# Mutating a nanobody against a HicA family toxin

The target was a HicA family toxin from a type II toxin-antitoxin system of Alphaproteobacteria: MARKRSLLARMKANPRADWTIADLQTLCDETGLTITSPGSGSHYKIHSPHLSGILTVPARRPIKPVYVRMLVALCESHLGERGAQE

The starting binder was this nanobody (VHH): QVQLQESGGGLVQAGGSLRVSCAASGRTSSINTVAWFRQAPGKEREFLAAMMWGGVLDYGDSVRGRFTISRDYAKNSVDLQLDGLRPEDTAVYYCAAGPNMGPPEEPSTYDYWGQGTQVTVSS

Predicted starting complex, target first:
């Protein structure tokens, strides 16, 4: 069997798949991103200790592909740490 | 503090095109998202497009396929190309920006707003 693609690679390839908050949490756990549940609020917050800015994802289903794409971008920069050129 | 300045508005005939530009000054290194909204008299502010961190783009449903957000490196601006303009596109077009990578369609995502540029589409 071909080498299994990582969760990050699968999300990057198809952000329109039926991804869940649990999938986003798994990616954050695997990569070292911090994810904070909303408590009584309506949004999850995701950030990297190495980058500025907070990604805010609505807790409602389904997760729009734009949030998956933003998480992938955040994750790739978080893992890279050395700057990609603008 | 960040200051945003829109430009490129004007009067154009239906079916025509216009490019509006958003230039930022001040402490711009903290900006992660730039978006365009518009507001016509008597209507709610409407999300048009956003350029987010990592080059991720999003568009409002009403303008998808007609408007294109892009970065102009020569002007150091984030532009919105408005194609196939219709009289109902008449509005004040606002640039918004901020450090948050939240829901692009929500105005509360953005810390900074420009004064707006008028786009008027005649029939």
């Amino acid at each position: 069997m071909a080498r299994k693609r990582s969760l990050l690679a699968r999300m990057k390839a198809n952000p329109r798949a039926d991804w869940t908050i649990a999938d986003l949490q798994t990616l954050c756990d695997e990569t070292g991103l911090t994810i904070t549940s909303p408590g009584s609020g309506s949004h999850y917050k995701i950030h990297s200790p190495h980058l500025s800015g907070i990604l805010t994802v609505p807790a409602r289903r389904p997760i729009k592909p734009v949030y998956v794409r933003m998480l992938v971008a955040l994750c790739e920069s978080h893992l890279g740490e050395r700057g990609a050129q603008e | 503090q960040v200051q945003l300045q829109e430009s490129g508005g004007g009067l154009v005939q239906a079916g025509g095109s216009l490019r509006v530009s958003c230039a930022a000054s001040g402490r711009t290194s903290s900006i992660n998202t730039v978006a365009w909204f518009r507001q016509a008299p008597g209507k709610e502010r409407e999300f048009l497009a956003a350029m987010m961190w990592g080059g991720v783009l999003d568009y409002g449903d009403s303008v998808r396929g007609r408007f294109t957000i892009s970065r102009d490196y020569a002007k150091n601006s984030v532009d919105l190309q408005l194609d196939g303009l219709r009289p109902e596109d008449t509005a004040v077009y606002y640039c918004a920006a901020g450090p948050n990578m939240g829901p692009p369609e929500e105005p509360s995502t953005y810390d900074y707003w420009g004064q707006g540029t008028q786009v008027t589409v005649s029939s």

Residues are numbered sequentially along each chain, without an antibody numbering scheme. Every structure and binding outcome here came from computation, and none was measured.

The nanobody gripped the toxin mainly through two loops. In CDR2, M52, W53, V56 and D58 covered a largely helical patch that included target V66, R69, M70, A73 and L74, and the backbone of binder L57 hydrogen-bonded to target R69. In CDR3, M101 paired its backbone with target I54 and T56, P103 and P104 packed nearby, and E105 formed a salt bridge with target K64.

Each mutant was built from and compared with the reference, meaning the best design so far.

## P103I

Replacing proline 103 in CDR3 with isoleucine was predicted to be harmful. The proline had rested against target H43, T56 and P58, whereas the mutant could not be placed reliably on the toxin. In this starting sequence, the loop may have depended on the stiffness of the proline ring. The starting design remained the reference.

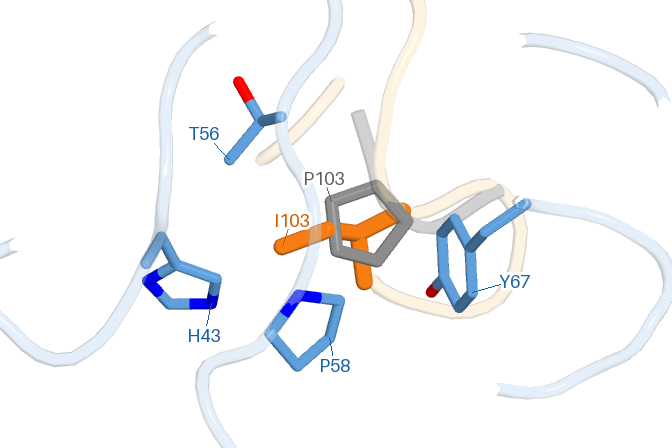
P103I beside target H43, T56, P58 and Y67, with the old side chain in gray, the new one in orange and target residues in blue. The close-ups each come from a single predicted structure, whose polar contacts are dashed; the text goes by what most predictions agree on, which may be fewer bonds.

## E106Y

E106Y, further along CDR3, was also predicted to be harmful and was dropped. The glutamate had only grazed target H43 and R60, yet with tyrosine no convincing complex emerged. A bulky ring may have been hard to accommodate at this edge of the site.

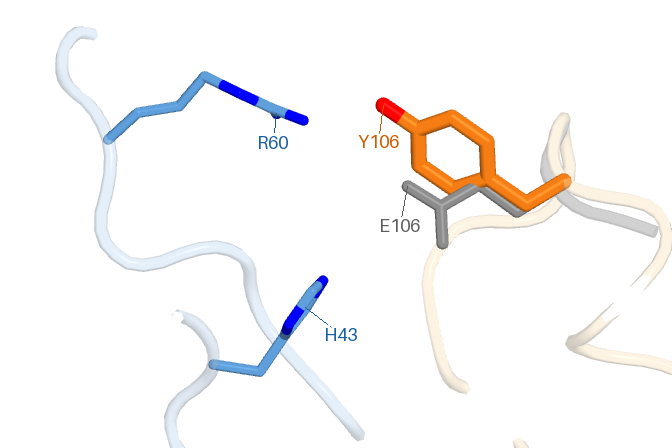
E106Y laid onto the earlier design's pose, near target H43 and R60.

## E106L

Leucine at the same position was predicted to be harmful too. The glutamate's faint contact with target H43 and R60 gave way to an uncertain binding mode, perhaps because a hydrophobic side chain suited these polar neighbours poorly. The reference kept E106.

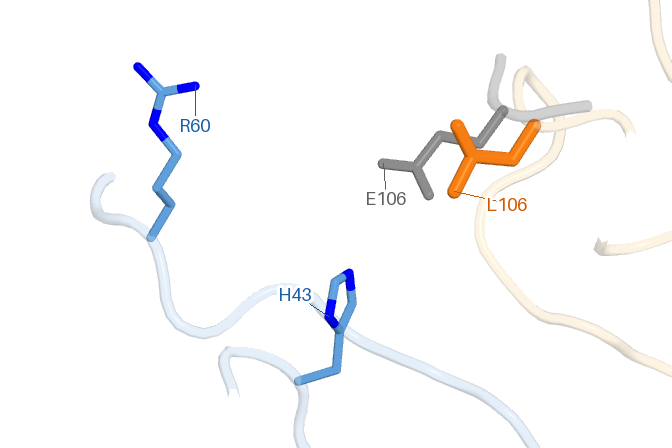
E106L with target H43 and R60.

## G102I

The prediction for G102I in CDR3 was harmful, so the glycine stayed. It had lain lightly against target T56, Y67 and M70, and the mutant had no dependable placement. Glycine needs little room and allows backbone angles that a branched residue resists, and either property could have mattered.

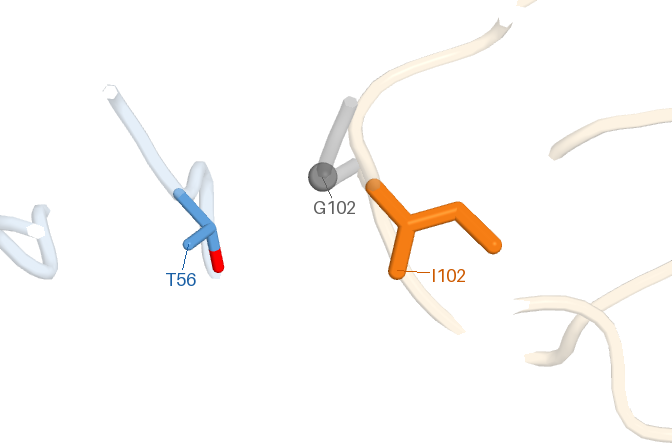
G102I next to target T56.

## E106N

E106N was predicted to be harmless but brought no gain, leaving the reference unchanged. Where glutamate had brushed target H43 and R60, asparagine made no lasting contact. Taken with the tyrosine and leucine mutants, this suggested that the charge was dispensable provided the side chain stayed polar and modest in size.

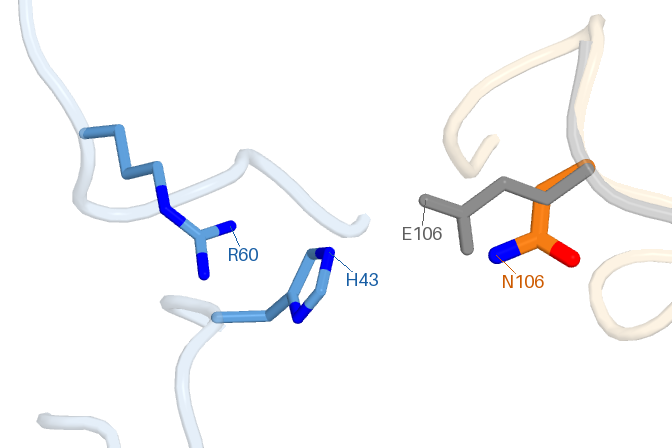
E106N with target H43 and R60.

## M52I

In CDR2, M52I was predicted to be helpful, and this mutant became the reference. Methionine had touched target V66 and M70, while isoleucine kept only M70. Binder P103 also lost its packing against target H43 and P58. These losses did not explain the gain, although a less flexible hydrophobic side chain may have been easier to hold in place.

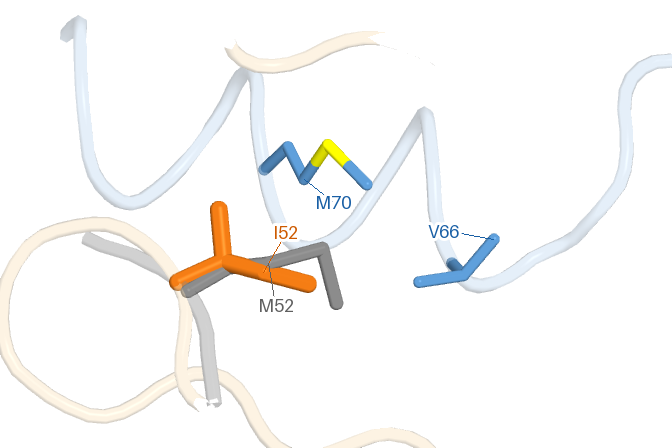
M52I beside target V66 and M70.

## D58R

Reversing a CDR2 charge with D58R was predicted to be very harmful, and the mutant was discarded. Aspartate had sat against target V66, but arginine left the complex poorly defined. A longer, positive side chain may have crowded the helix or been repelled by nearby target R69.

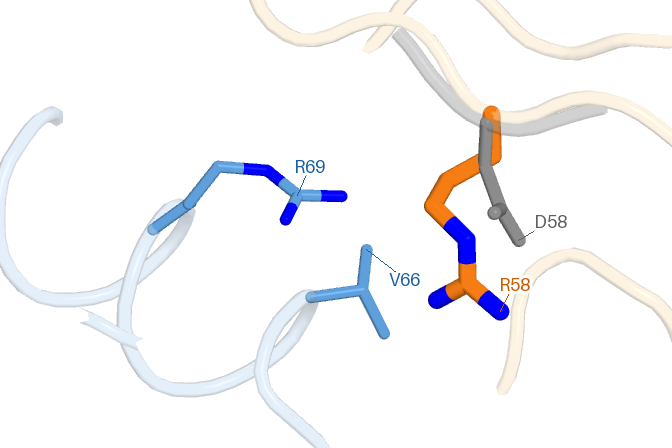
D58R laid onto the earlier design's pose, near target V66 and R69.

## P99I

P99I in CDR3 came out as harmless in the prediction, about level with the reference, and was not kept. Proline had skimmed target G53 and I54, and isoleucine skimmed only G53. Neither seemed to contribute much directly.

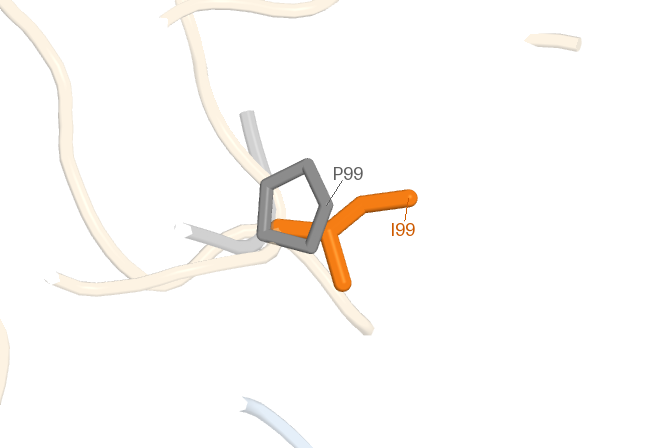
P99I, with no target residue close enough to be drawn.

## V56W

Enlarging CDR2 valine 56 to tryptophan was predicted to be strongly harmful. Valine had nestled against target R69 and M70, and the mutant found no trustworthy fit. The space against the helix was probably too tight for an indole ring. Valine was retained.

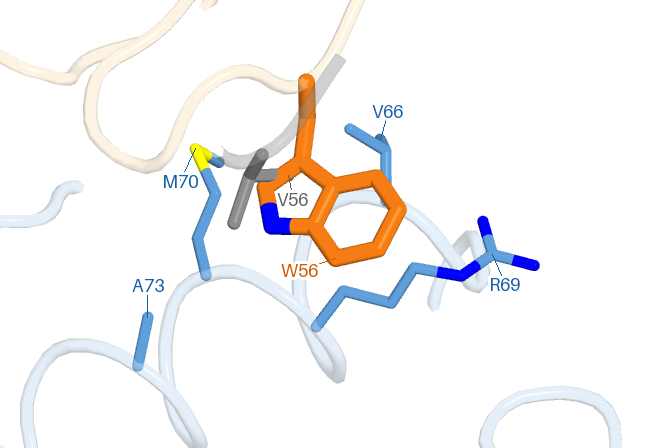
V56W among target V66, R69, M70 and A73.

## N100F

N100F in CDR3 was likewise predicted to be very harmful and was set aside. Although asparagine had made only marginal contact with target I54, the mutant's position on the toxin became uncertain. Light contact thus did not guarantee room for an aromatic ring.

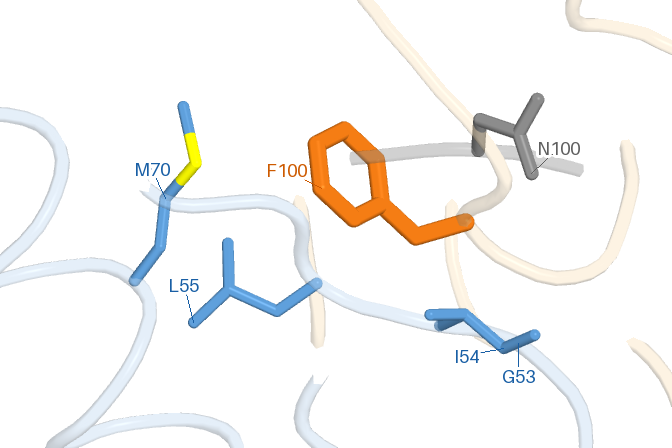
N100F with target G53, I54, L55 and M70.

## N100L

Leucine at position 100 was also predicted to be highly harmful, so asparagine stayed. Its glancing contact with target I54 was again replaced by an unreliable complex. Because leucine is close to asparagine in size, the loss of the polar amide seemed a likelier cause than bulk alone.

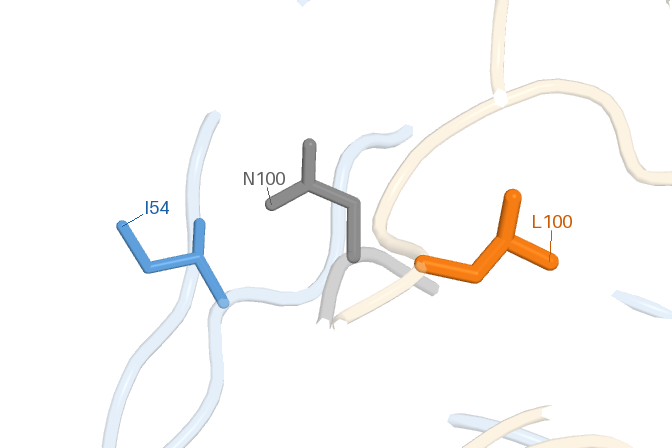
N100L laid onto the earlier design's pose, beside target I54.

## P99L

P99L was predicted to be helpful and joined M52I in the reference. Proline had lightly touched target G53 and I54, and leucine only just reached G53. The gains lay elsewhere: binder N100 now packed against target I54, and binder P103 against target Y67. Leucine may have let the loop settle differently. Simply removing proline was not enough, since isoleucine had given no benefit.

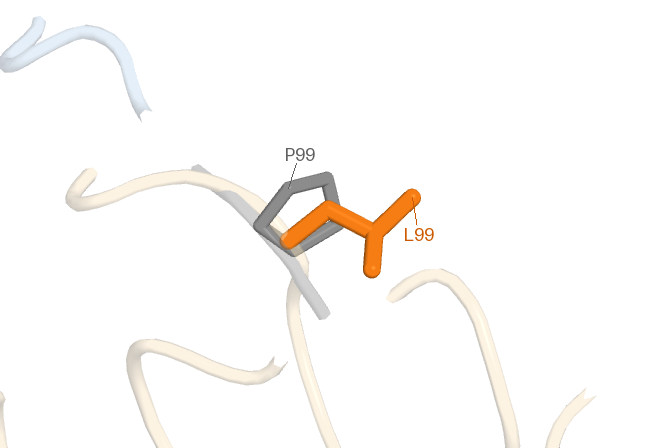
P99L, with no target residue near enough to be shown.

## G102S

Serine at position 102 was predicted to be harmful and was not adopted. Glycine had scarcely met target T56 and M70, whereas serine hydrogen-bonded to the T56 backbone and packed against target Y67 and M70. Binder M101 gained packing with target G53 and I54 but lost its backbone bond to T56, and binder P103 lost its hold on target Y67. The new contacts apparently did not repay the disturbance to the loop.

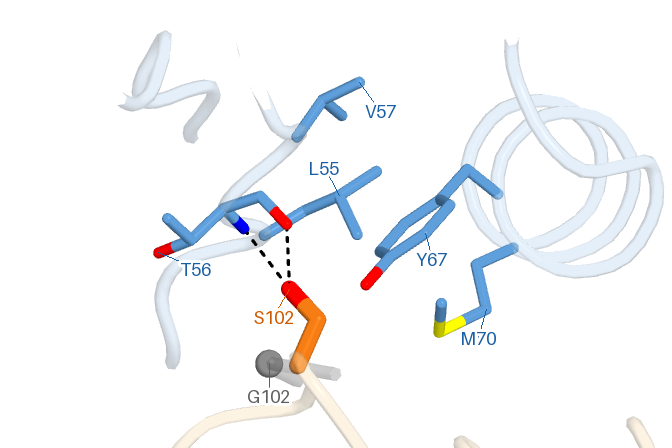
G102S among target L55, T56, V57, Y67 and M70.

## N100S

Shortening asparagine 100 to serine was predicted to be harmful, and the reference stood. By now the asparagine both packed against target I54 and hydrogen-bonded to its backbone. Serine hardly reached I54, although binder M101 gained contact with target M70. Polarity alone seemed insufficient without the amide's reach.

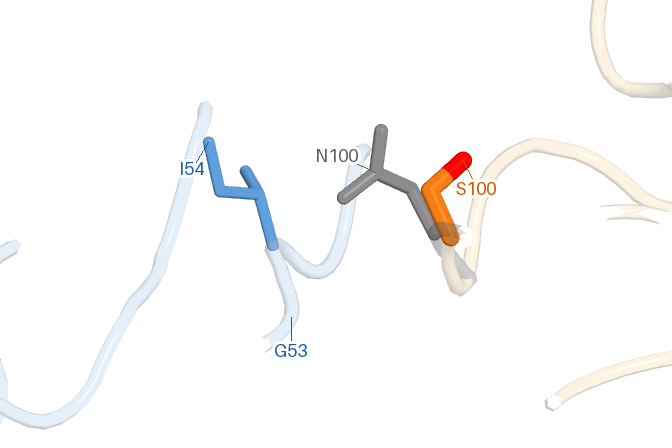
N100S beside target G53 and I54.

## G102L

G102L was predicted to be severely harmful and was rejected. Glycine's slight contact with target T56 and M70 gave way to a complex that could not be modelled with confidence. Isoleucine, serine and leucine had all fared worse than glycine, pointing to a need for its small size or backbone freedom.

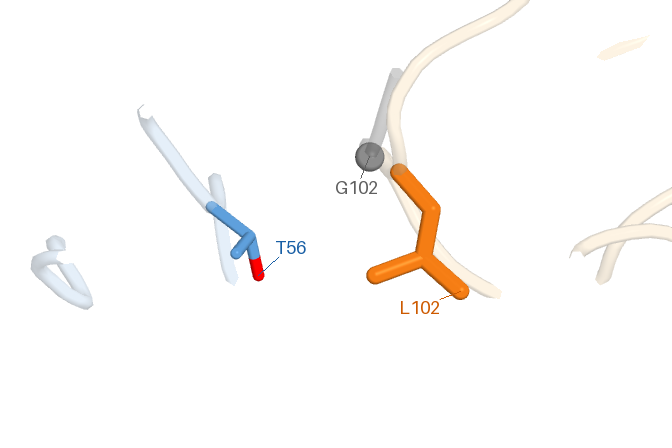
G102L next to target T56.

## P103I on the M52I and P99L background

Made in the current reference, P103I was predicted to be helpful and was carried forward. Here proline had packed against target Y67, and isoleucine instead reached target T56 and P58. In the starting design, where the same mutation was unfavorable, proline had already covered those residues. The intervening mutations may have shifted the loop so that isoleucine now had a gap to fill.

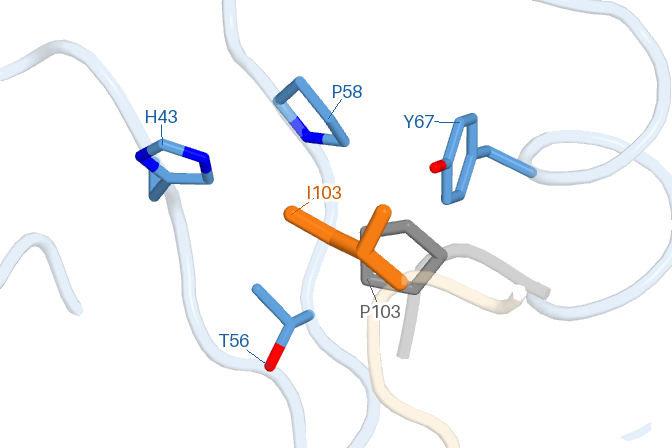
P103I with target H43, T56, P58 and Y67.

## W53L and L57T

Together, the CDR2 mutations W53L and L57T were predicted to be very helpful, and both entered the reference. Tryptophan had lain against target A73 and S77, while leucine lay against A73 and L74, plausibly a better hydrophobic match. Threonine 57 preserved the backbone hydrogen bond to target R69. In CDR1, binder N32 gained a hydrogen bond to the backbone of target S52. Neither mutation was tried alone, so the credit could not be divided.

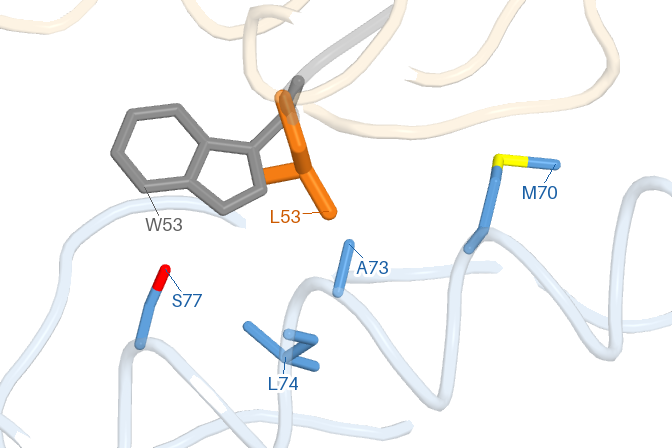
W53L beside target M70, A73, L74 and S77.

## S30K

S30K in CDR1 was predicted to be harmless, with no clear benefit, and was left out. Lysine packed against target S52, which serine had only brushed. The added contact may have been too peripheral to matter.

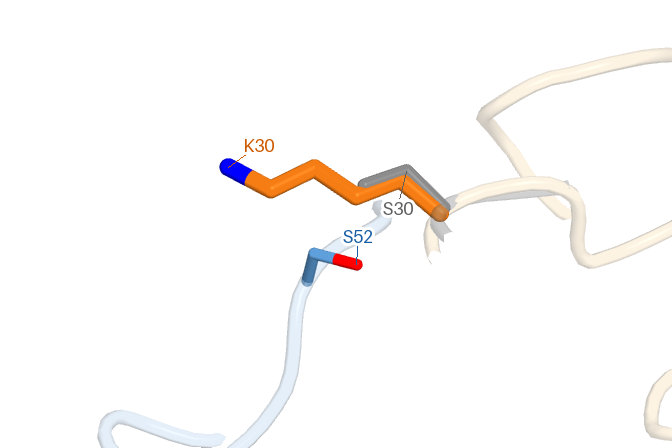
S30K next to target S52.

## The final design

The best design carried M52I, W53L, L57T, P99L and P103I: QVQLQESGGGLVQAGGSLRVSCAASGRTSSINTVAWFRQAPGKEREFLAAMILGGVTDYGDSVRGRFTISRDYAKNSVDLQLDGLRPEDTAVYYCAAGLNMGIPEEPSTYDYWGQGTQVTVSS

It was predicted to bind far better than the starting nanobody, and its interface was modelled with confidence.

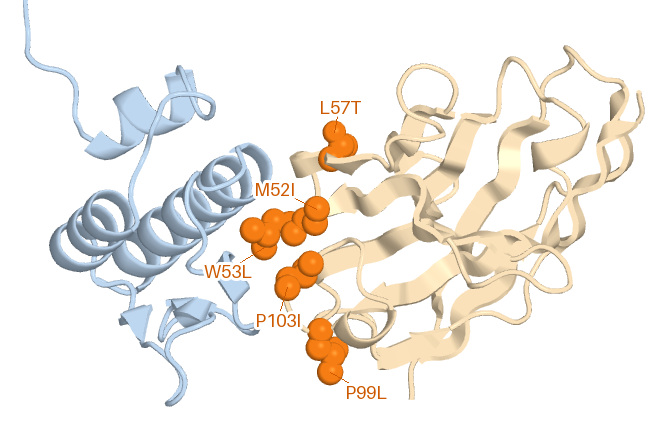
The final complex, with the target in pale blue, the binder in pale orange and the side chains that differ from the start as orange spheres.

## What this target wants from a binder

Against the target's helix, the predictions favored compact aliphatic side chains in CDR2: I52 on target M70, L53 on target A73 and L74, and V56 on target R69 and M70. Binder D58 rested on target V66, and position 57 held target R69 through its backbone with either leucine or threonine. Binder N32 added a polar link to target S52.

In CDR3, they favored preserving the backbone pairing of M101 with target I54 and T56, flanked by asparagine at 100 and glycine at 102. Binder P104 covered target Y67 and M70, and acidic E105 met target K64. Leucine at binder position 99 seemed to help indirectly, while isoleucine at 103, against target P58, was favored only once M52I and P99L were present.

The predictions argued against a large ring at binder position 56, arginine at 58, hydrophobic or shorter side chains at 100, replacing glycine 102, and tyrosine or leucine at 106. Overall, they favored a close fit and intact backbone hydrogen bonds over added bulk or extra contacts alone.